# Fitting a minibinder to the strand and helices of nitrile hydratase

An exposed strand edge needs backbone hydrogen bonds, while the hydrophobic side chains on neighbouring helices need a surface that fits their shape. This site on nitrile hydratase from Bacillales posed both problems at once for an 80-residue minibinder. All structures and binding effects described here were computed, and none was measured.

Target sequence: MTTQALLQTQIINKAWEDPSFKELLLADPKAAIKEVLGVIIPEHIKLKAVEESSDELYLVIPSNPSEINLNHSQRRAKW

Starting binder: QSSLTAVAEVEENPNGRIRYVVEFRATFIDGSSIVMEVEHESEDSEEDLRLFEMIAEIVRVVLEGLLRADEERARRAAAQ

Co-folded model of the target and the binder:
Amino acid sequence: MTTQALLQTQIINKAWEDPSFKELLLADPKAAIKEVLGVIIPEHIKLKAVEESSDELYLVIPSNPSEINLNHSQRRAKW
Amino acid sequence: QSSLTAVAEVEENPNGRIRYVVEFRATFIDGSSIVMEVEHESEDSEEDLRLFEMIAEIVRVVLEGLLRADEERARRAAAQ
């Protein structure tokens, strides 16, 4: 049995049994992960969670393309 | 239709530090989404990168678990 399979089972069970787990994940994702898996995420790792409804739209308005500074460089390709 | 996608970026900030970001988007059957972002800024250490990758994998597993629970609920609702 793989570690990933064990973790997924724990999360599925938690999500099924506790309707508030999704709300905790959105409000304090590090606390949610600690509660369900016992994992403590270090404070220097930043973790955010937001919910988007299909009816709550969108202010995904990109910056004006003519004003976007494309100074980012890829140091490593991953995933 | 549900899905989980991830986009990863590595950026050099003007202060010389390296910013690692992964954004996960879990889209549920009803079309709503949870977006989670894992971010780390470092002066470049392979140990920090490995930690960041491990944390990102944990987040992915959490979101997949939520999606699978949602899929099972949808399947049961359709069978009624």

In the starting model, the binder's third strand paired with the target strand running from K46 to E52, and its long helix lay across the target's helices. Each mutant was built from the current lead, the best design up to that point, and compared with it.

## The pairing strand and the helix surface

The D30E/M36G/G65L mutant was predicted to underperform the starting design by a wide margin. Binder M36 had rested against target L25, L47 and A49, where helix meets strand, and glycine left no side chain to fill that space. Leucine at binder position 65 may also have crowded target I11 and I12. No reliable complex emerged, and the effects of the mutations could not be separated.

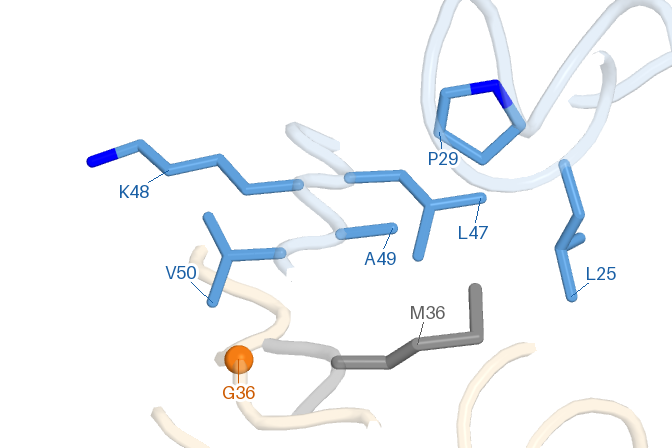
M36G overlaid on the earlier pose, with the old side chain gray, the new residue orange and target residues, including L25, L47 and A49, blue. Here and below, any dashes link polar atoms that lie close in one sampled model; the text counts only contacts that most of the models share.

The next change was E12I/E53Q/R68E, and the modelled hold on the target was neither tighter nor looser. Binder positions 12 and 53 had no lasting contact before or after. Glutamate at 68 gave up arginine's packing against target I12, suggesting that this contact was dispensable.

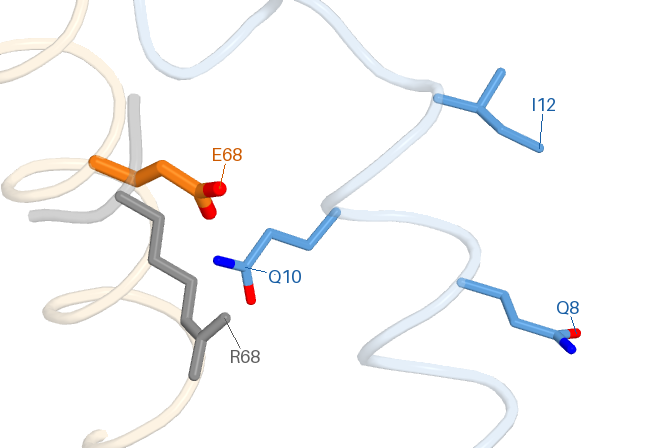
R68E beside target Q8, Q10 and I12.

With D30L/M36V/F52L, predicted binding was greatly diminished, and the binder could not be placed with confidence. Binder D30 had only grazed target S54, and binder F52 had no steady partner, so suspicion fell on position 36. Valine is hydrophobic, but it is short and branched and may not have reached as far as methionine.

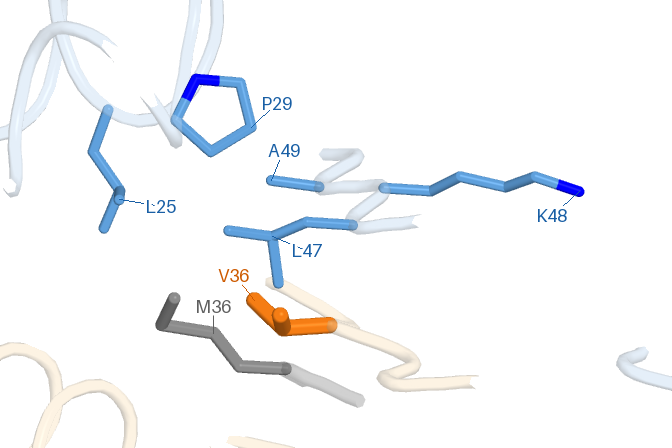
M36V near target L25, L47 and A49.

L49D/F52V/R60L was expected to rank alongside the current lead. Of these binder helix residues, only R60 had brushed the target, at Q4, and none of the replacements made a persistent contact.

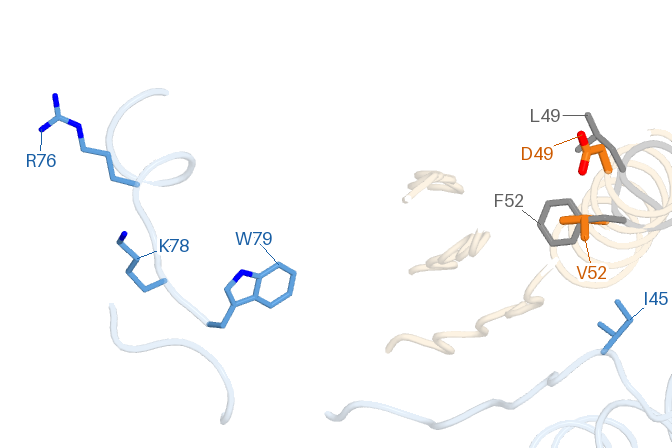
L49D and F52V with target I45, R76, K78 and W79.

Following S33N/M36W/E37Y, the binder was predicted to bind far more weakly, with no dependable bound structure. Tryptophan's rigid rings may have been too bulky for the space that binder M36 occupied. Tyrosine at 37 also removed the charge behind a salt bridge to target K48.

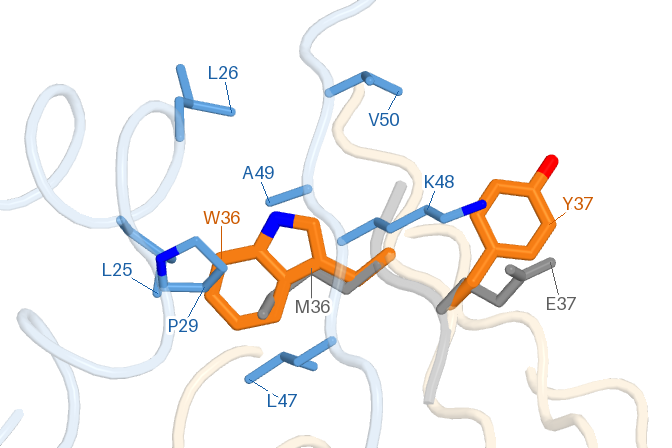
M36W and E37Y overlaid on the earlier pose, near target L25, L47, K48 and A49.

V35I/M36Y fell far short of the current lead in predicted binding, and its placement was uncertain. Binder V35 had paired with target V50 through the backbone, which isoleucine should also allow. The likelier cause was the aromatic ring and polar hydroxyl introduced at 36, although that mutation was never tested alone.

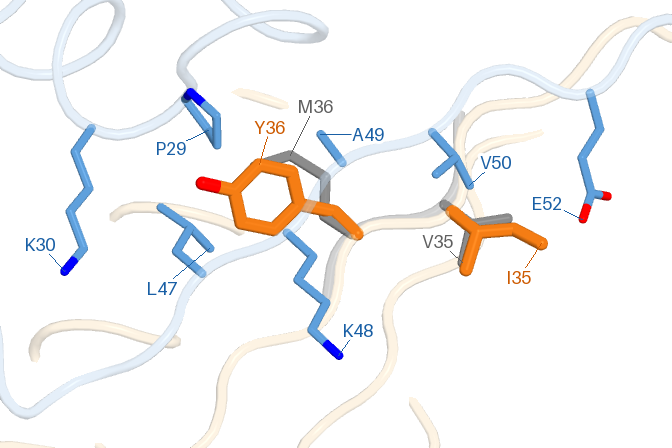
V35I and M36Y overlaid on the earlier pose, near target L47, A49, V50 and E52.

Changing to I18M/S33K/E72H left the computed hold about the same. Binder K33 kept the backbone hydrogen bond to target E52 and added packing against it, while binder position 72 lost a glancing contact with target W16. The pose shifted with no evident benefit.

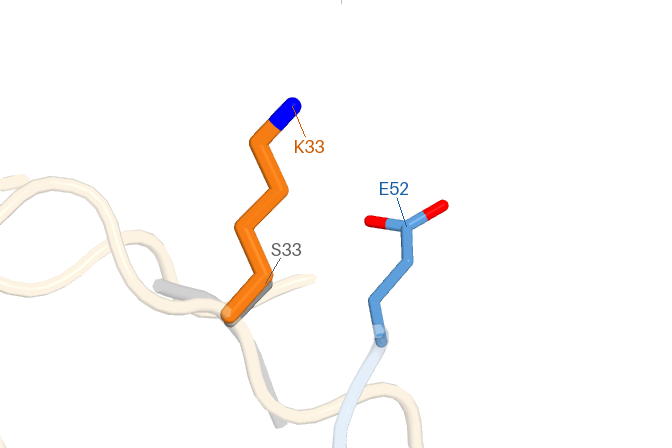
S33K beside target E52, with the old binder overlaid on the new pose.

When S33T/E37K was examined, predicted binding was essentially unaffected. Reversing the charge at binder position 37 removed the salt bridge to target K48, yet the backbone bonds to target K48 and E52 survived. Strand pairing apparently mattered more than the charge pair. The starting design remained the lead.

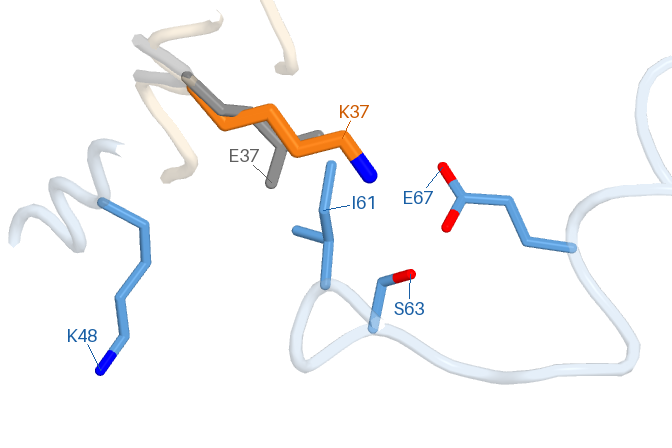
E37K with target K48, I61, S63 and E67.

## The target's H44 loop and neighbouring helices

With H40D/V62T, the binder was predicted to rank above the current lead, and both mutations were carried forward. At the end of the pairing strand, binder H40 had simply leaned on target H44 and I45. Aspartate, a good hydrogen-bond acceptor, bonded to H44 and stayed against I45. In the binder helix, T62 packed against target F21, whereas valine had met I11 and L25. Either change could have supplied the gain.

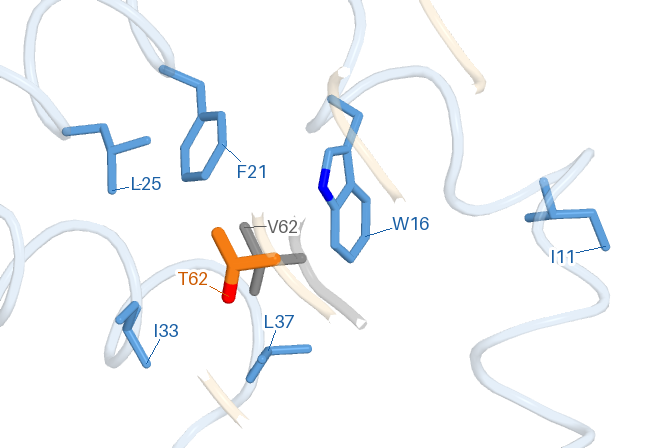
V62T among target I11, F21 and L25.

After E9R/L51D/I55T, modelled binding was stronger, and this mutant became the lead. Binder L51 had touched target P42 and I45, whereas D51 sat against P42 and H44 and hydrogen-bonded to the histidine. Binder T55 preserved the packing against target I41 and I45, binder D48 newly met H44, and binder R9 had no steady contact. A plausible reading is that this loop suits small, polar partners.

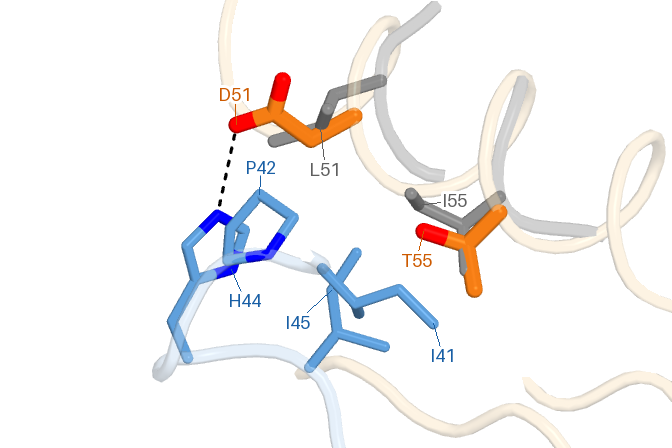
L51D and I55T by target I41, P42, H44 and I45, with the old binder overlaid on the new pose.

The S32N/D40E/A69E mutant underperformed the current lead in the prediction and was set aside. Binder N32 gained a hydrogen bond to the backbone of target S54, and E40 kept aspartate's contacts. Binder E69, however, pressed against target W16 and E17, bringing negative charges together. The pose shifted, and the binder helix lost packing against target Q4, Q8 and I11, possibly because of that repulsion.

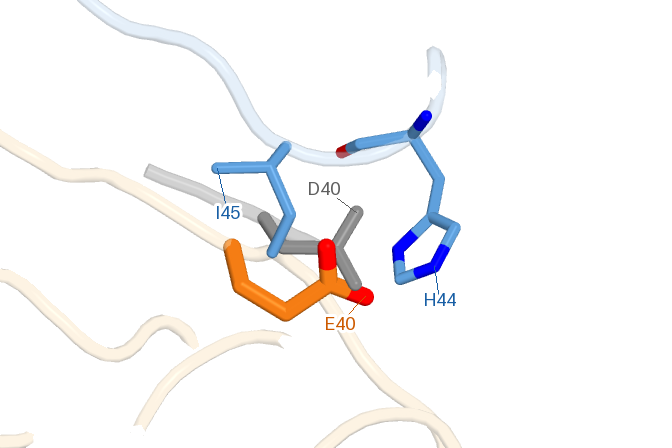
D40E next to target H44 and I45.

## The sheet face and its turn

The change E23L/E37L loosened the predicted hold. Binder L23, on the second strand, found new packing against target Y58 and I61, and binder L37 kept the backbone bond to target K48. Elsewhere, binder R73 stopped packing against target W16, a loss that may have outweighed the added hydrophobic contact.

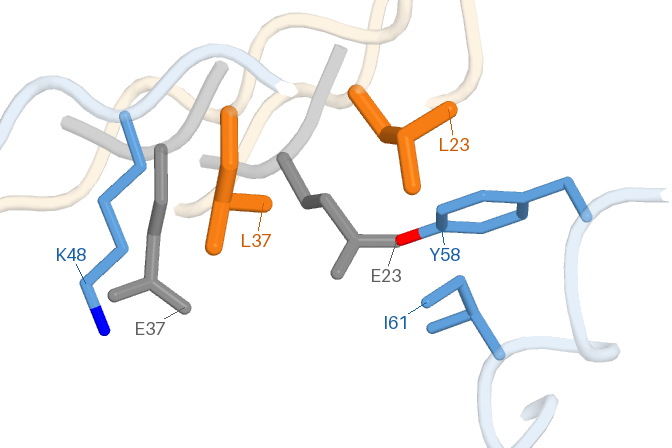
E23L and E37L with target K48, Y58 and I61.

Next came G31Y/F52K/E53Q, which sharply diminished predicted binding and gave no trustworthy complex. Binder G31 and F52 had only skimmed target S54 and I45, respectively, so the contacts explained little. Glycine at the entrance to the strand may permit a backbone shape that tyrosine resists.

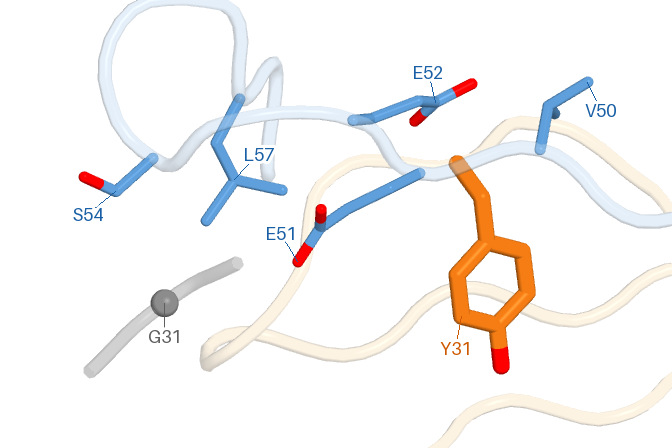
G31Y overlaid on the earlier pose, near target E51, E52 and S54.

## The helix along target Q4 to W16

V61I/E64L/E72L was expected to rank above the current lead, and it took over that role. Binder I61 met the same target residues as valine, Q4, L7 and Q8, with a slightly larger hydrophobic side chain. Binder L64 gave up a hydrogen bond to target Q8, and L72 only brushed target I12 and W16, where glutamate had packed against W16. Better filling at 61 is one possibility, but the contacts did not clearly explain the gain.

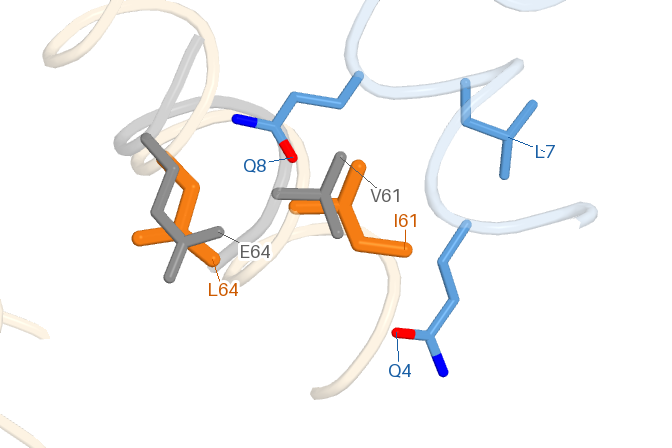
V61I and E64L against target Q4, L7 and Q8.

## Along the paired strands

Following I34Y/V38Y/E39S, computed binding was far weaker, and no convincing bound arrangement was found. Binder I34 had nestled against target K22 and L26, V38 had lightly touched target I45 through L47, and E39 had lain along target K46. The tyrosines may have been too large to let the strands meet.

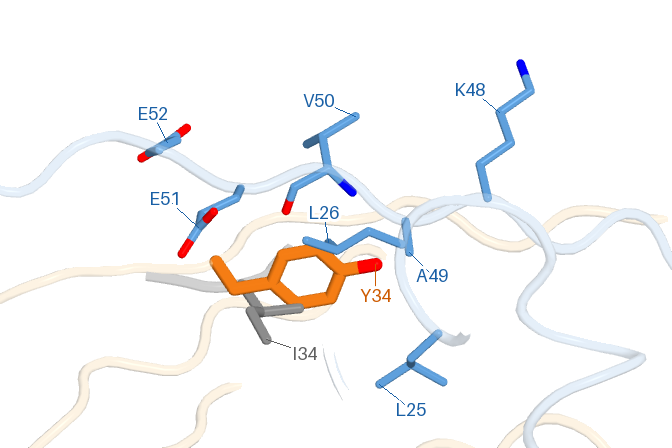
I34Y overlaid on the earlier pose, near target L25, L26 and A49.

The S33T/S42G/M54E mutant matched the current lead in predicted binding. Binder T33 retained the backbone bond to target E52, while positions 42 and 54 lost faint contacts with the target loop. Binder A8, V22 and F24 picked up packing against target W79 to no apparent advantage.

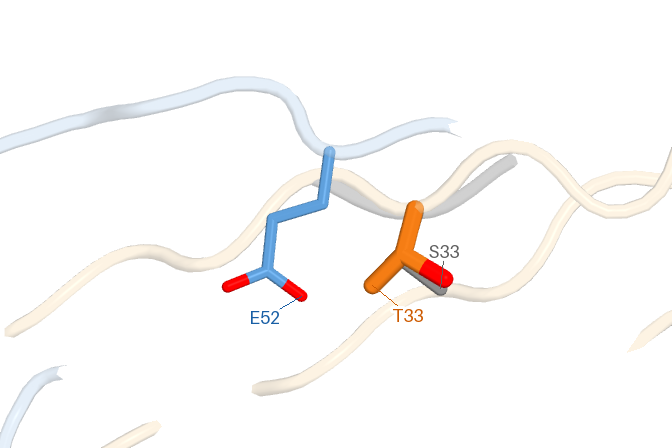
S33T beside target E52, with the old binder overlaid on the new pose.

Repeated on the current lead, E23L/E37L made the modelled hold neither tighter nor looser. Binder L23 now had no steady partner, and L37 still paired with target K48. Packing was gained at target W79 and H44 and lost at K46 and I45. The effect of this pair evidently depended on the surrounding sequence.

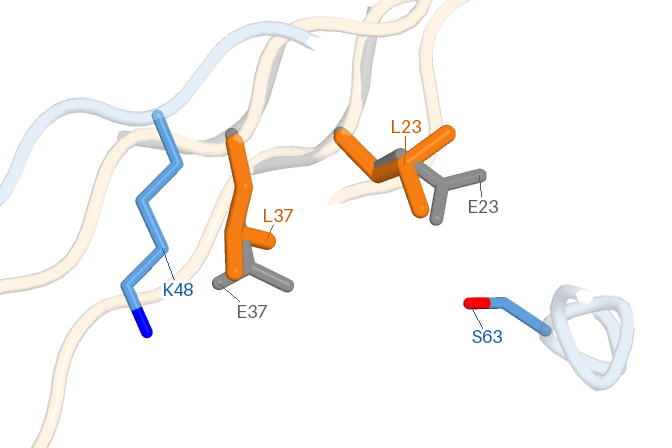
E23L and E37L with target K48 and S63, the old binder overlaid on the new pose.

## The turn and the helix end

When D30P/R73L was examined, predicted binding dropped steeply, and the binder had no reliable position. Binder R73 had hydrogen-bonded to the backbone of target A15 and W16 while lying against the tryptophan. A leucine side chain cannot make those bonds, though proline at 30 could also have distorted the binder's loop.

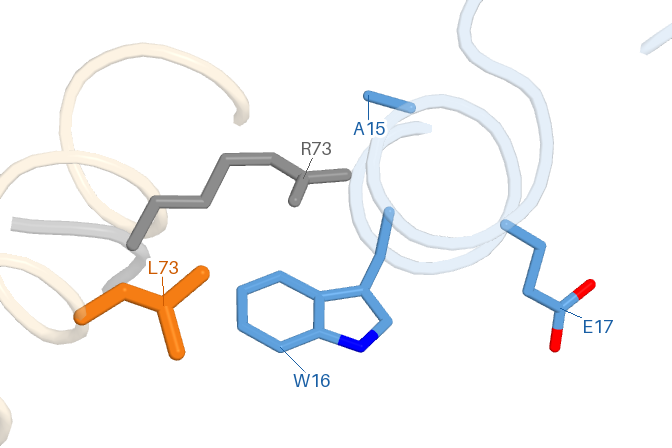
R73L overlaid on the earlier pose, near target A15, W16 and E17.

## The whole interface

The best design carried E9R/H40D/L51D/I55T/V61I/V62T/E64L/E72L. It was predicted to bind far better than the start, with a confidently modelled interface.

Final binder: QSSLTAVARVEENPNGRIRYVVEFRATFIDGSSIVMEVEDESEDSEEDLRDFEMTAEIVRITLLGLLRADELRARRAAAQ

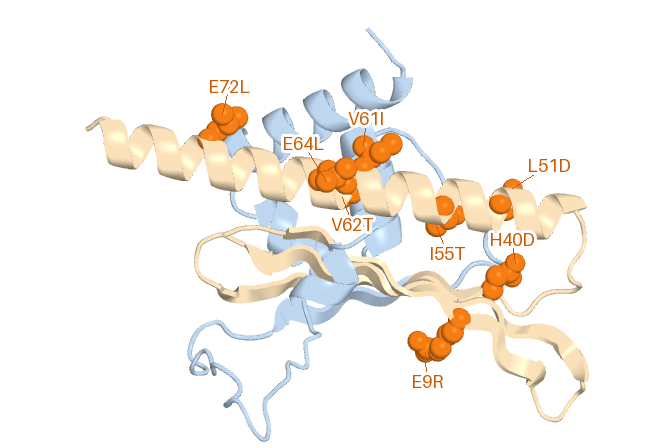
The final complex, with the target pale blue, the binder pale orange and side chains that differ from the start as orange spheres.

The predictions favored a binder whose positions 33, 35, 37 and 39 paired through the backbone with target E52, V50, K48 and K46, with some freedom of side chain at 33 and 37. Between them, binder I34 and the flexible M36 supplied hydrophobic packing. Every mutant that shortened M36 or put an aromatic ring at either position fared far worse, though always alongside other mutations.

Near target H44, the favored binders had aspartates at 40 and 51 and threonine at 55. Along the helix, they combined hydrophobic I58, I61 and L66 with a small T62, and kept R73 to bond with the target backbone at A15 and W16. The predictions argued, more tentatively, against an acid at binder position 69 facing target E17, and against proline at 30 or a bulky residue at 31, where the binder turns into its pairing strand.